Substitutions in a minibinder against a Pseudomonas effector

The target is a type III secretion effector protein from Pseudomonas.

Target sequence: MSKLAAILSGSDQNKAQPQAQTSNANNPGSSPNAINYDNSAKRASGAGQSNAQQGGQASYSGQAGDVPKKRGPYSETELVDGFRQEGGTENCVTVGAIKAAMQKEGGPKEVYESVEESGDGFDVKMKDSDKIYHVSKAELDEAAQKSGFKGDNKEMLKDANFMYAVSAKREQEENGGSFGDALGALNHSQPAINGFKRLGLQNHVEQATARELANGAAGVIAQNDHVAAVLNGKVEDYGTLGRTPDAGVFALKLV

Starting binder sequence: MIDLTEEEFDEIYAEQVALFKRLDKNPYGPRSDYARLNRLQGVQANAGPKSERHKEFLKAHLKQ

Predicted structure:
């Protein structure tokens, strides 16, 4: 066995048998990608109507004053307690990137080039191009329902769900399909860079070492089939701060 | 720290390209493909001295 083969086989040993993580959806023809009871009558009659009024979820069914507010960077405590992904979700690439961006930059008004009210929702310009991504208030509500985000900070959840929706819109524009299909794609493993690309931050990302993140650089690690934000030197995983990043993991930092 | 020869870097690069191509065609690929990708990227990113080819690959990959 060559030196390289021996080094690379170590990661295969962490989990002897990878599991298909679409176990809740063994039917590729199914449109739903989130944990919902998918009442077929509701789906047929409720197009565009969301369950945004069921407490604990952000809603954008407001008026001109509902534009995300200027914020500035979120603290570690806010990022751990105020916003977390629900266990069983697979959207870690997107969540990790959003948390890192929130720690480094803040909310949508800091992360994006511009956010402006437009028609039935918002026009978002990202920092990496002149393209405009339009998200409707209905799409914002759908994204908030399917993100699985939980937490104690309503402002942060609103910002996180906004960025999740816009990331799904960019996924949709780049890969086709419905907005719901894009939300499903975000709820699956992806290359770690995709989380930052979907935020328009690719030109503000560098490869990093685990040590750089352990020393406080904002970013993510990718280890096994998981991506996690590193918050002030500690890996955040489903609302729990863990240890410092393991040496030799793939790491990306925001600059 | 892992020191890679030019040939070892080229092997990692070729496997990453093959994985990206496969995952573009089937984005719901097995979790093991993503775990492998993350390991290849980790080994490559944390390798010791990097040639100009290695540096160019890393830069281009992050901008895709």
């Amino acid at each position: 066995m060559s030196k390289l083969a021996a080094i690379l086989s170590g990661s295969d040993q962490n989990k002897a048998q990878p599991q298909a993580q679409t176990s809740n959806a063994n039917n590729p023809g199914s449109s739903p990608n989130a944990i919902n009871y998918d009442n077929s009558a509701k789906r047929a009659s409720g197009a565009g109507q969301s369950n945004a009024q069921q407490g604990g979820q952000a809603s954008y069914s407001g008026q001109a004053g509902d534009v995300p507010k200027k914020r500035g960077p979120y603290s570690e405590t806010e990022l751990v307690d105020g916003f977390r992904q629900e266990g069983g979700t697979e959207n870690c690439v997107t969540v990790g990137a959003i948390k890192a961006a929130m720690q480094k930059e803040g909310g949508p008004k800091e992360v994006y080039e511009s956010v402006e009210e437009s028609g039935d929702g918002f026009d978002v310009k990202m920092k990496d191009s002149d393209k405009i991504y339009h998200v409707s208030k209905a799409e914002l509500d759908e994204a908030a329902q399917k993100s699985g985000f939980k937490g104690d900070n309503k402002e942060m959840l609103k910002d996180a769900n906004f960025m999740y929706a816009v990331s799904a819109k960019r996924e949709q524009e780049e890969n086709g399909g419905s907005f719901g299909d894009a939300l499903g794609a975000l709820n699956h493993s992806q290359p770690a860079i995709n989380g930052f690309k979907r935020l328009g931050l690719q030109n503000h990302v560098e490869q990093a070492t685990a040590r750089e993140l352990a020393n406080g650089a904002a970013g993510v690690i990718a280890q096994n089939d998981h991506v996690a934000a590193v918050l002030n030197g500690k890996v955040e995983d489903y609302g729990t701060l863990g240890r410092t990043p393991d040496a030799g993991v793939f790491a990306l930092k925001l600059v | 720290m892992i020191d890679l020869t030019e040939e070892e870097f080229d092997e990692i690069y070729a496997e990453q390209v093959a994985l990206f191509k496969r995952l573009d065609k089937n984005p719901y690929g097995p979790r093991s493909d993503y775990a492998r990708l993350n390991r290849l990227q980790g080994v490559q990113a944390n390798a010791g001295p990097k040639s100009e080819r290695h540096k160019e690959f890393l830069k281009a990959h992050l901008k895709q």

All structures and outcomes described here are computed predictions, and none has been tested by experiment.

1. What does Y28E+G29E+V43T do to the starting binder? Result: Computed binding is about the same, so the starting design remains the incumbent, the best so far. Binder Tyr28 lies against target Ala185 and His188, whereas Glu28 only grazes His188, and Glu29 finds no steady partner. Binder Thr43 keeps valine's contact with target Ile7 but loses Leu8. These losses appear tolerable, at least in this combination.

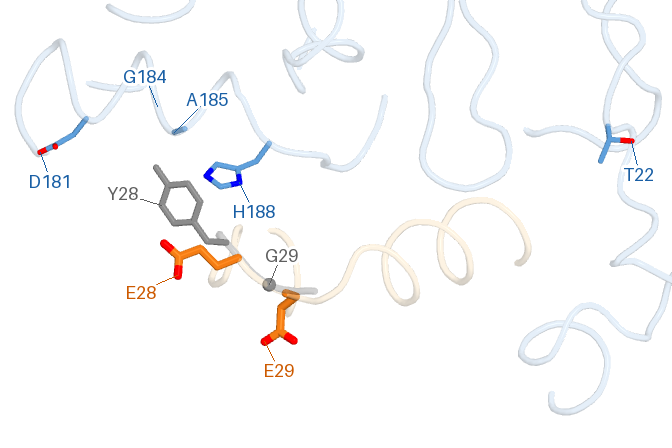
Y28E+G29E near target Gly184, Ala185 and His188, with old side chains in gray, new ones in orange and target residues in blue. Each close-up shows one of several predicted models, with close polar atoms joined by dashes; the description keeps to bonds found in a majority of the models.

2. How does N46H, in the binder's second helix, fare? Result: Predicted affinity hardly changes, and the incumbent stays. Binder Asn46 hydrogen-bonds to the backbone of target Gly248 and Val249. Histidine gives up those bonds and rests against target Thr209 and Gly248, which may compensate.

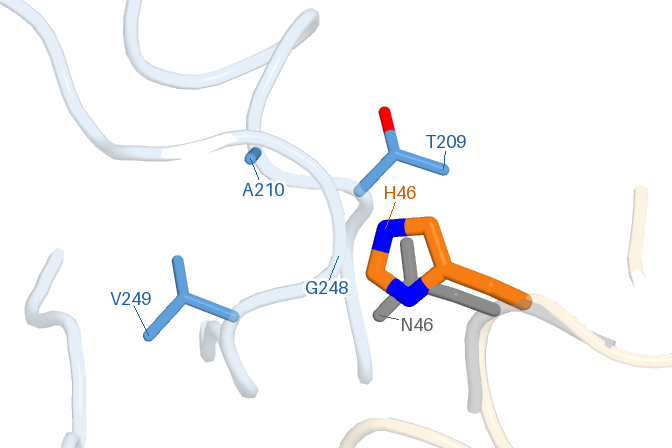
N46H beside target Thr209, Gly248 and Val249.

3. What follows from I2A+E8K+F20W? Result: The variant underperforms in silico and is set aside. Binder Ile2 had touched target Ile7, Glu8 had formed a salt bridge with target Lys3, and Phe20 had leaned on target Pro191. None of the replacements holds a steady contact, and the binder shifts position. Reversing the charge next to Lys3 plausibly contributes, but the substitutions cannot be judged separately.

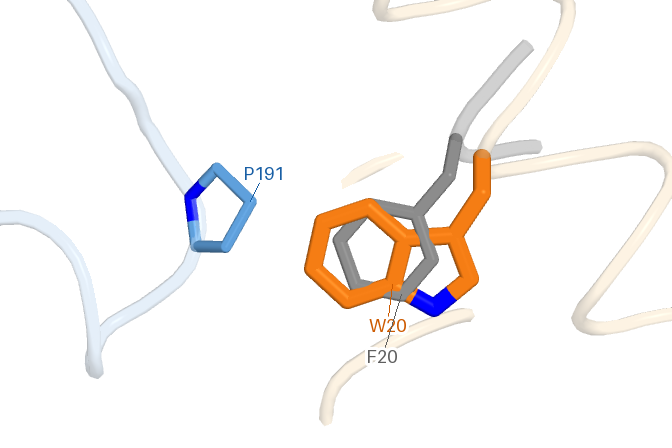
F20W beside target Pro191.

4. What is the effect of A35S in the second helix? Result: Computed binding goes down, so alanine stays. Binder Ala35 sits against target Asn224 and Asp225. Serine still meets Asn224 but trades the packing against Asp225 for a hydrogen bond to its backbone. A new hydrogen bond is not necessarily a net gain.

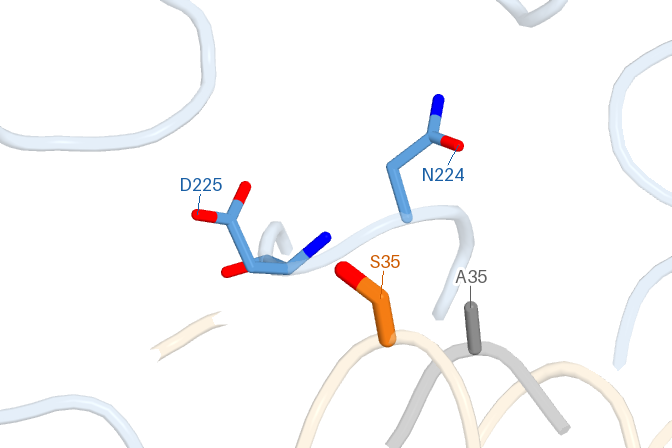
A35S beside target Asn224 and Asp225.

5. How does R31E+N46K+L62R compare with the incumbent? Result: It is strongly disfavored by the calculation and is dropped. In the incumbent, binder Arg31 forms salt bridges with target Glu90 and Asp225, Asn46 bonds to the target backbone, and Leu62 lies against target Glu206 and Gln207. The variant cannot be placed reliably on the target. Repulsion between binder Glu31 and the acidic site is one possible cause, though the other substitutions may share the blame.

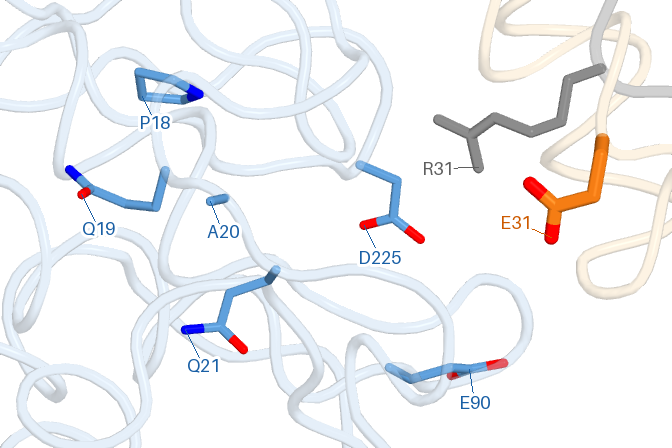
R31E near target Gln19, Glu90 and Asp225.

6. What happens when A45G removes a methyl group from the second helix? Result: Predicted affinity increases, and this variant becomes the incumbent. Binder Ala45 had touched target Gln207 and Phe250, with its backbone bonded to Gln207, which glycine only brushes. The backbone of binder Gln41 now bonds to Gln207, and binder Leu62 reaches target Ile193 and Leu252. The smaller residue may let nearby parts of the binder settle more closely.

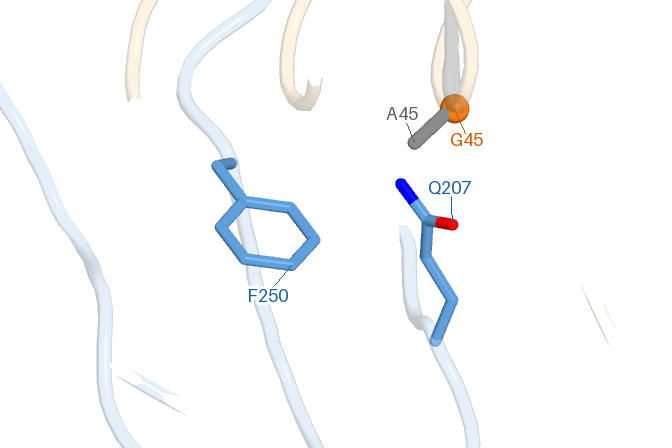
A45G beside target Gln207 and Phe250.

7. What does H61Y do in the third helix? Result: Computed binding goes up, and H61Y joins A45G in the incumbent. Neither histidine nor tyrosine holds a steady target contact at this stage. Binder Gln41 loses its bond to target Gln207, and binder Leu62 leaves target Ile193, so the contacts do not explain the gain.

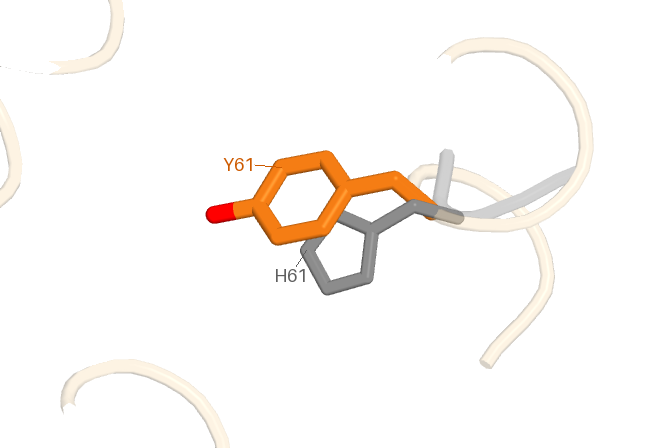
H61Y, with no target residue near enough to be drawn.

8. How does the second helix take L37K? Result: The substitution is predicted to impair binding severely and is rejected. Binder Leu37 rests on target Pro191, and with lysine no dependable arrangement of the complex emerges. A charged side chain probably suits the nonpolar proline ring poorly.

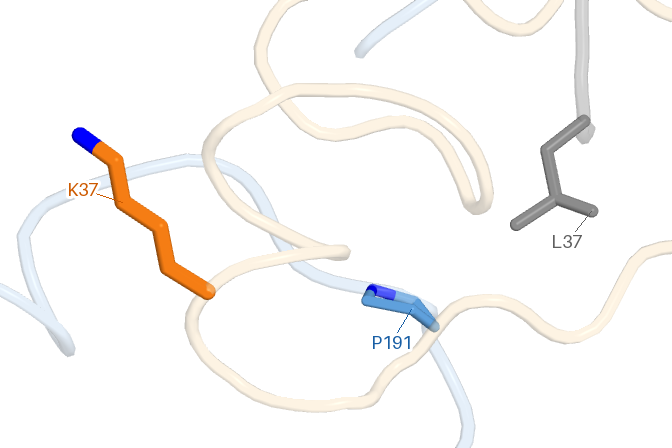
L37K beside target Pro191, with the variant overlaid on the earlier design's pose.

9. What comes of I2T+E8V+N46F? Result: Predicted affinity decreases sharply, and the incumbent stands. Binder Thr2 loses isoleucine's contact with target Ile7, while Val8 touches target Lys3 and Ile7 but cannot form the salt bridge. Binder Phe46 stays against target Gly248 without asparagine's hydrogen bonds. N46H lost those bonds harmlessly, which casts suspicion on the N-terminal substitutions, although phenylalanine's bulk could also matter.

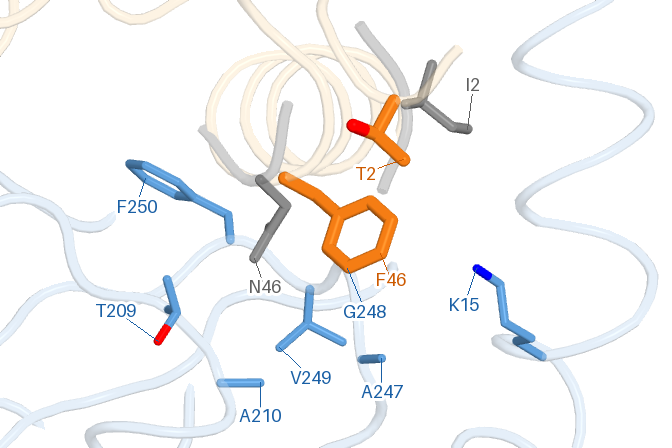
N46F and I2T, with target residues including Lys15, Gly248 and Val249.

10. Does A18E in the first helix make a difference? Result: Computed binding goes down steeply, so alanine is retained. Neither residue has a steady target contact. Nearby, however, binder Phe20 leaves target Ile193, Leu23 leaves target Pro191, and Asp24 loses its hydrogen bond to target Asn194. Glutamate may act indirectly by disturbing how this helix sits.

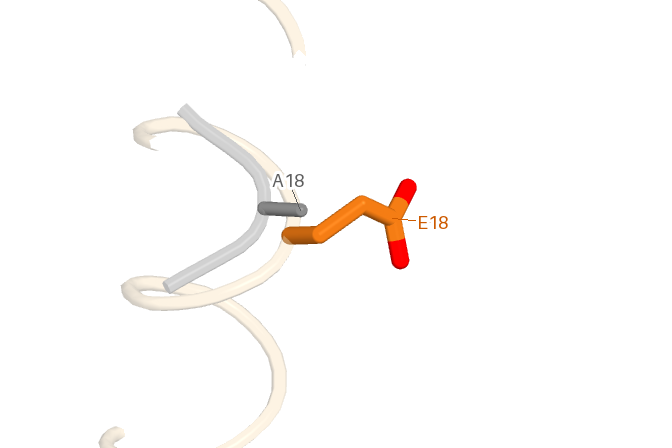
A18E, with no target residue near enough to be drawn.

11. What does the calculation make of A35E? Result: The variant performs about as well as the incumbent in silico and is not adopted. Binder Glu35 keeps alanine's packing against target Asn224 and Asp225, despite the like charge on Asp225. Since the smaller serine fared worse, preserving that packing may matter more here than size or charge.

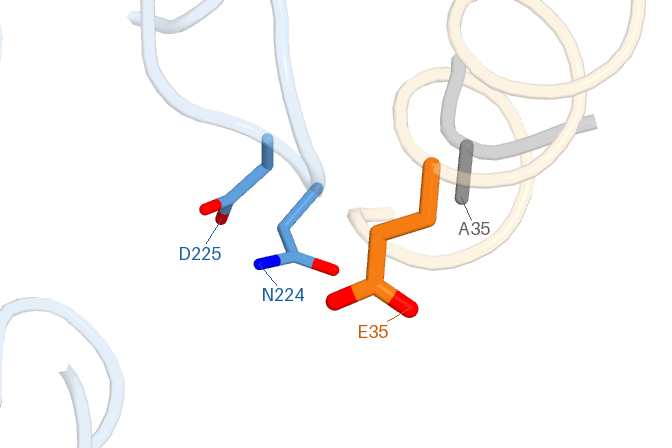
A35E beside target Asn224 and Asp225.

12. How does K63A, near the binder's C terminus, turn out? Result: It is disfavored by the calculation, and lysine stays. Binder Lys63 hydrogen-bonds to target Asn203, which alanine's side chain cannot do. That loss may contribute, along with lost packing elsewhere against target Ile7, Leu8 and Pro191.

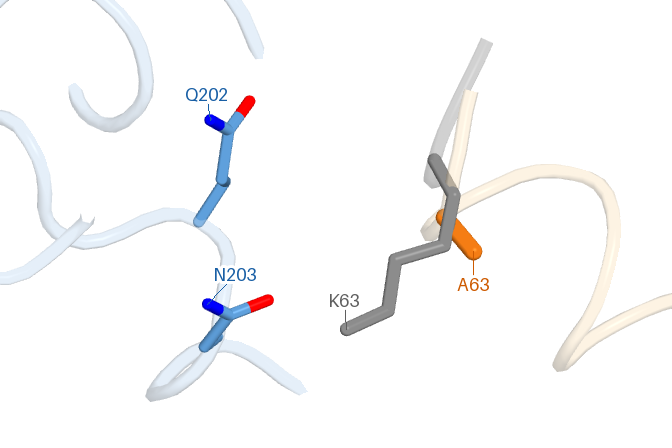
K63A beside target Gln202 and Asn203.

13. What happens when Q41Y puts an aromatic ring in the second helix? Result: The variant underperforms badly in silico and is discarded. Like glutamine, binder Tyr41 lies against target Phe250, and its backbone gains a bond to target Gln207. Binder Tyr61 also engages target Ala192 and Ile193. But binder Phe20 and Leu23 come off target Pro191, and Phe20 also leaves Ile193, suggesting that the first helix's packing outweighs these gains.

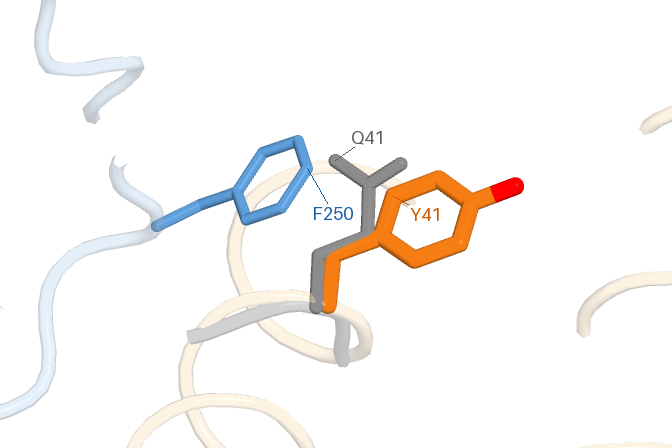
Q41Y beside target Phe250.

14. What is the effect of R39K+K50L+E52Q? Result: The set is predicted to improve binding greatly, and all of it enters the incumbent. Binder Lys39 keeps arginine's contact with target Leu8 and exchanges a salt bridge to target Asp12 for a hydrogen bond to the backbone of target Ile7. Binder Leu50 and Gln52, like their predecessors in the third helix, have no steady target partner. Between them, the backbone of Ser51 now bonds to target Gln207, while binder Arg31 gains contacts with target Glu90 and Asp225. The binder may be better seated, but no single substitution can take the credit.

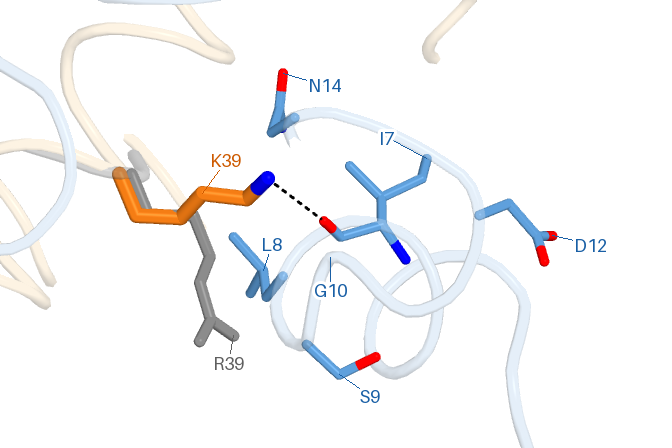
R39K near target Ile7, Leu8 and Asp12.

15. How does N38Y, midway along the second helix, fare? Result: Predicted affinity is essentially unchanged, and asparagine stays. Binder Asn38 touches target Ala222 and bonds to the backbone of target Asn224. Tyrosine bonds instead to the backbone of target Gln190 and spreads over target Ala192, Ala222, Asp225 and Val227. The site seems to have room for a ring without rewarding it.

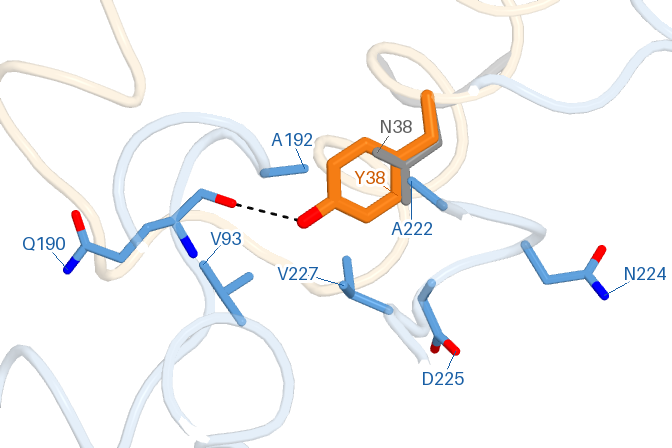
N38Y among target Gln190, Ala192, Ala222 and Asn224, with the old binder overlaid on the new pose.

16. What does L40Q do in the same helix? Result: Computed binding goes far down, so leucine is kept. Binder Leu40 lies against target Leu8, whereas the variant has no reliably predicted position on the target. Polar glutamine probably spoils this hydrophobic contact or the binder's own packing.

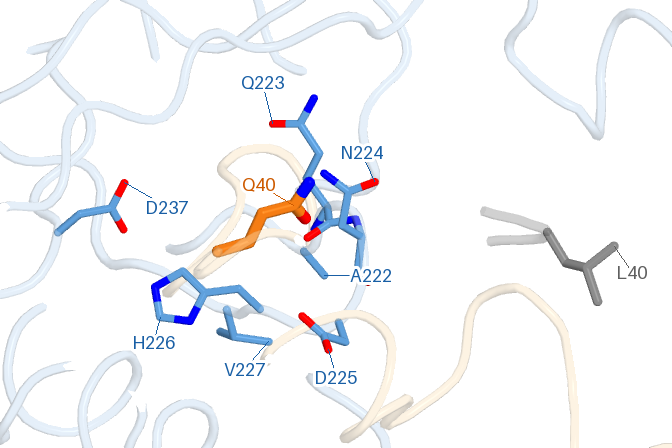
L40Q overlaid on the earlier design's pose, with target residues including Ala222, Asn224 and Asp225.

17. How does D24M+R36S+L58F compare with the incumbent? Result: It is heavily disfavored by the calculation and is not carried forward. Binder Met24 replaces aspartate's hydrogen bond to target Asn194 with packing across target Pro191, Ile193, Asn194 and Lys197. Binder Ser36 scarcely reaches target Leu8, where arginine had rested, while Phe58 keeps leucine's contacts with target Ile193 and Phe250. The hydrogen bond and salt bridge to target Lys3 also disappear. Any of the substitutions could be responsible.

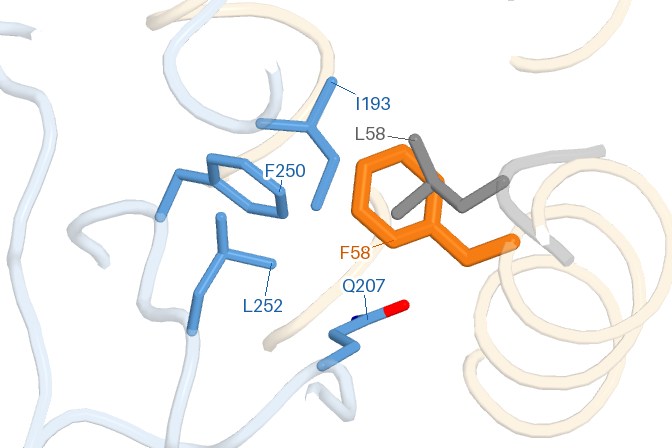
L58F among target Ile193, Gln207, Phe250 and Leu252.

The best design overall is variant 14, which carries R39K+A45G+K50L+E52Q+H61Y. It far outperforms the starting binder in silico, and its interface is predicted with confidence.

Final binder sequence: MIDLTEEEFDEIYAEQVALFKRLDKNPYGPRSDYARLNKLQGVQGNAGPLSQRHKEFLKAYLKQ

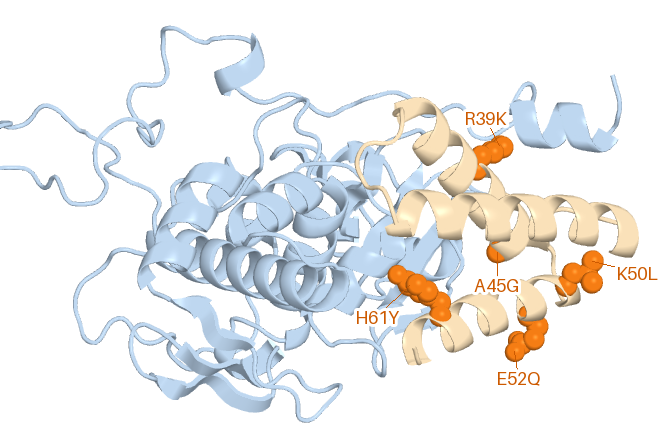
The whole final complex, with the target in pale blue, the binder in pale orange and side chains that differ from the start as orange spheres.

Against this target, the predictions favor nonpolar side chains over its hydrophobic patches. Binder Ile2, Ile12, Leu40 and Val43 cover the target helix bearing Leu4, Ile7 and Leu8. Binder Phe20, Leu37, Leu58 and Leu62 cover the surface formed by target Pro191, Ile193 and Phe250, joined in the final complex by binder Tyr61. Single substitutions make the clearest case for Leu37 and Leu40.

Around these patches, the favored design has matching polar groups: acidic binder Glu8 at target Lys3, basic binder Arg31 at target Glu90 and Asp225, and binder Asp24 hydrogen-bonded to target Asn194. These were changed only in combinations, so their separate value is uncertain. Within the binder, the predictions also favor Gly45, Tyr61 and the set of Lys39, Leu50 and Gln52, along with keeping Ala18, Gln41 and Lys63. Binder Glu35, Tyr38 and His46 are tolerated without benefit.

The calculations argue against lysine at binder position 37, glutamine at 40, tyrosine at 41, serine at 35, alanine at 63 and glutamate at 18, even though that last position has no steady target contact. Broader contact at one residue does not reliably raise predicted affinity, especially when the binder's first helix loses its packing against target Pro191 and Ile193.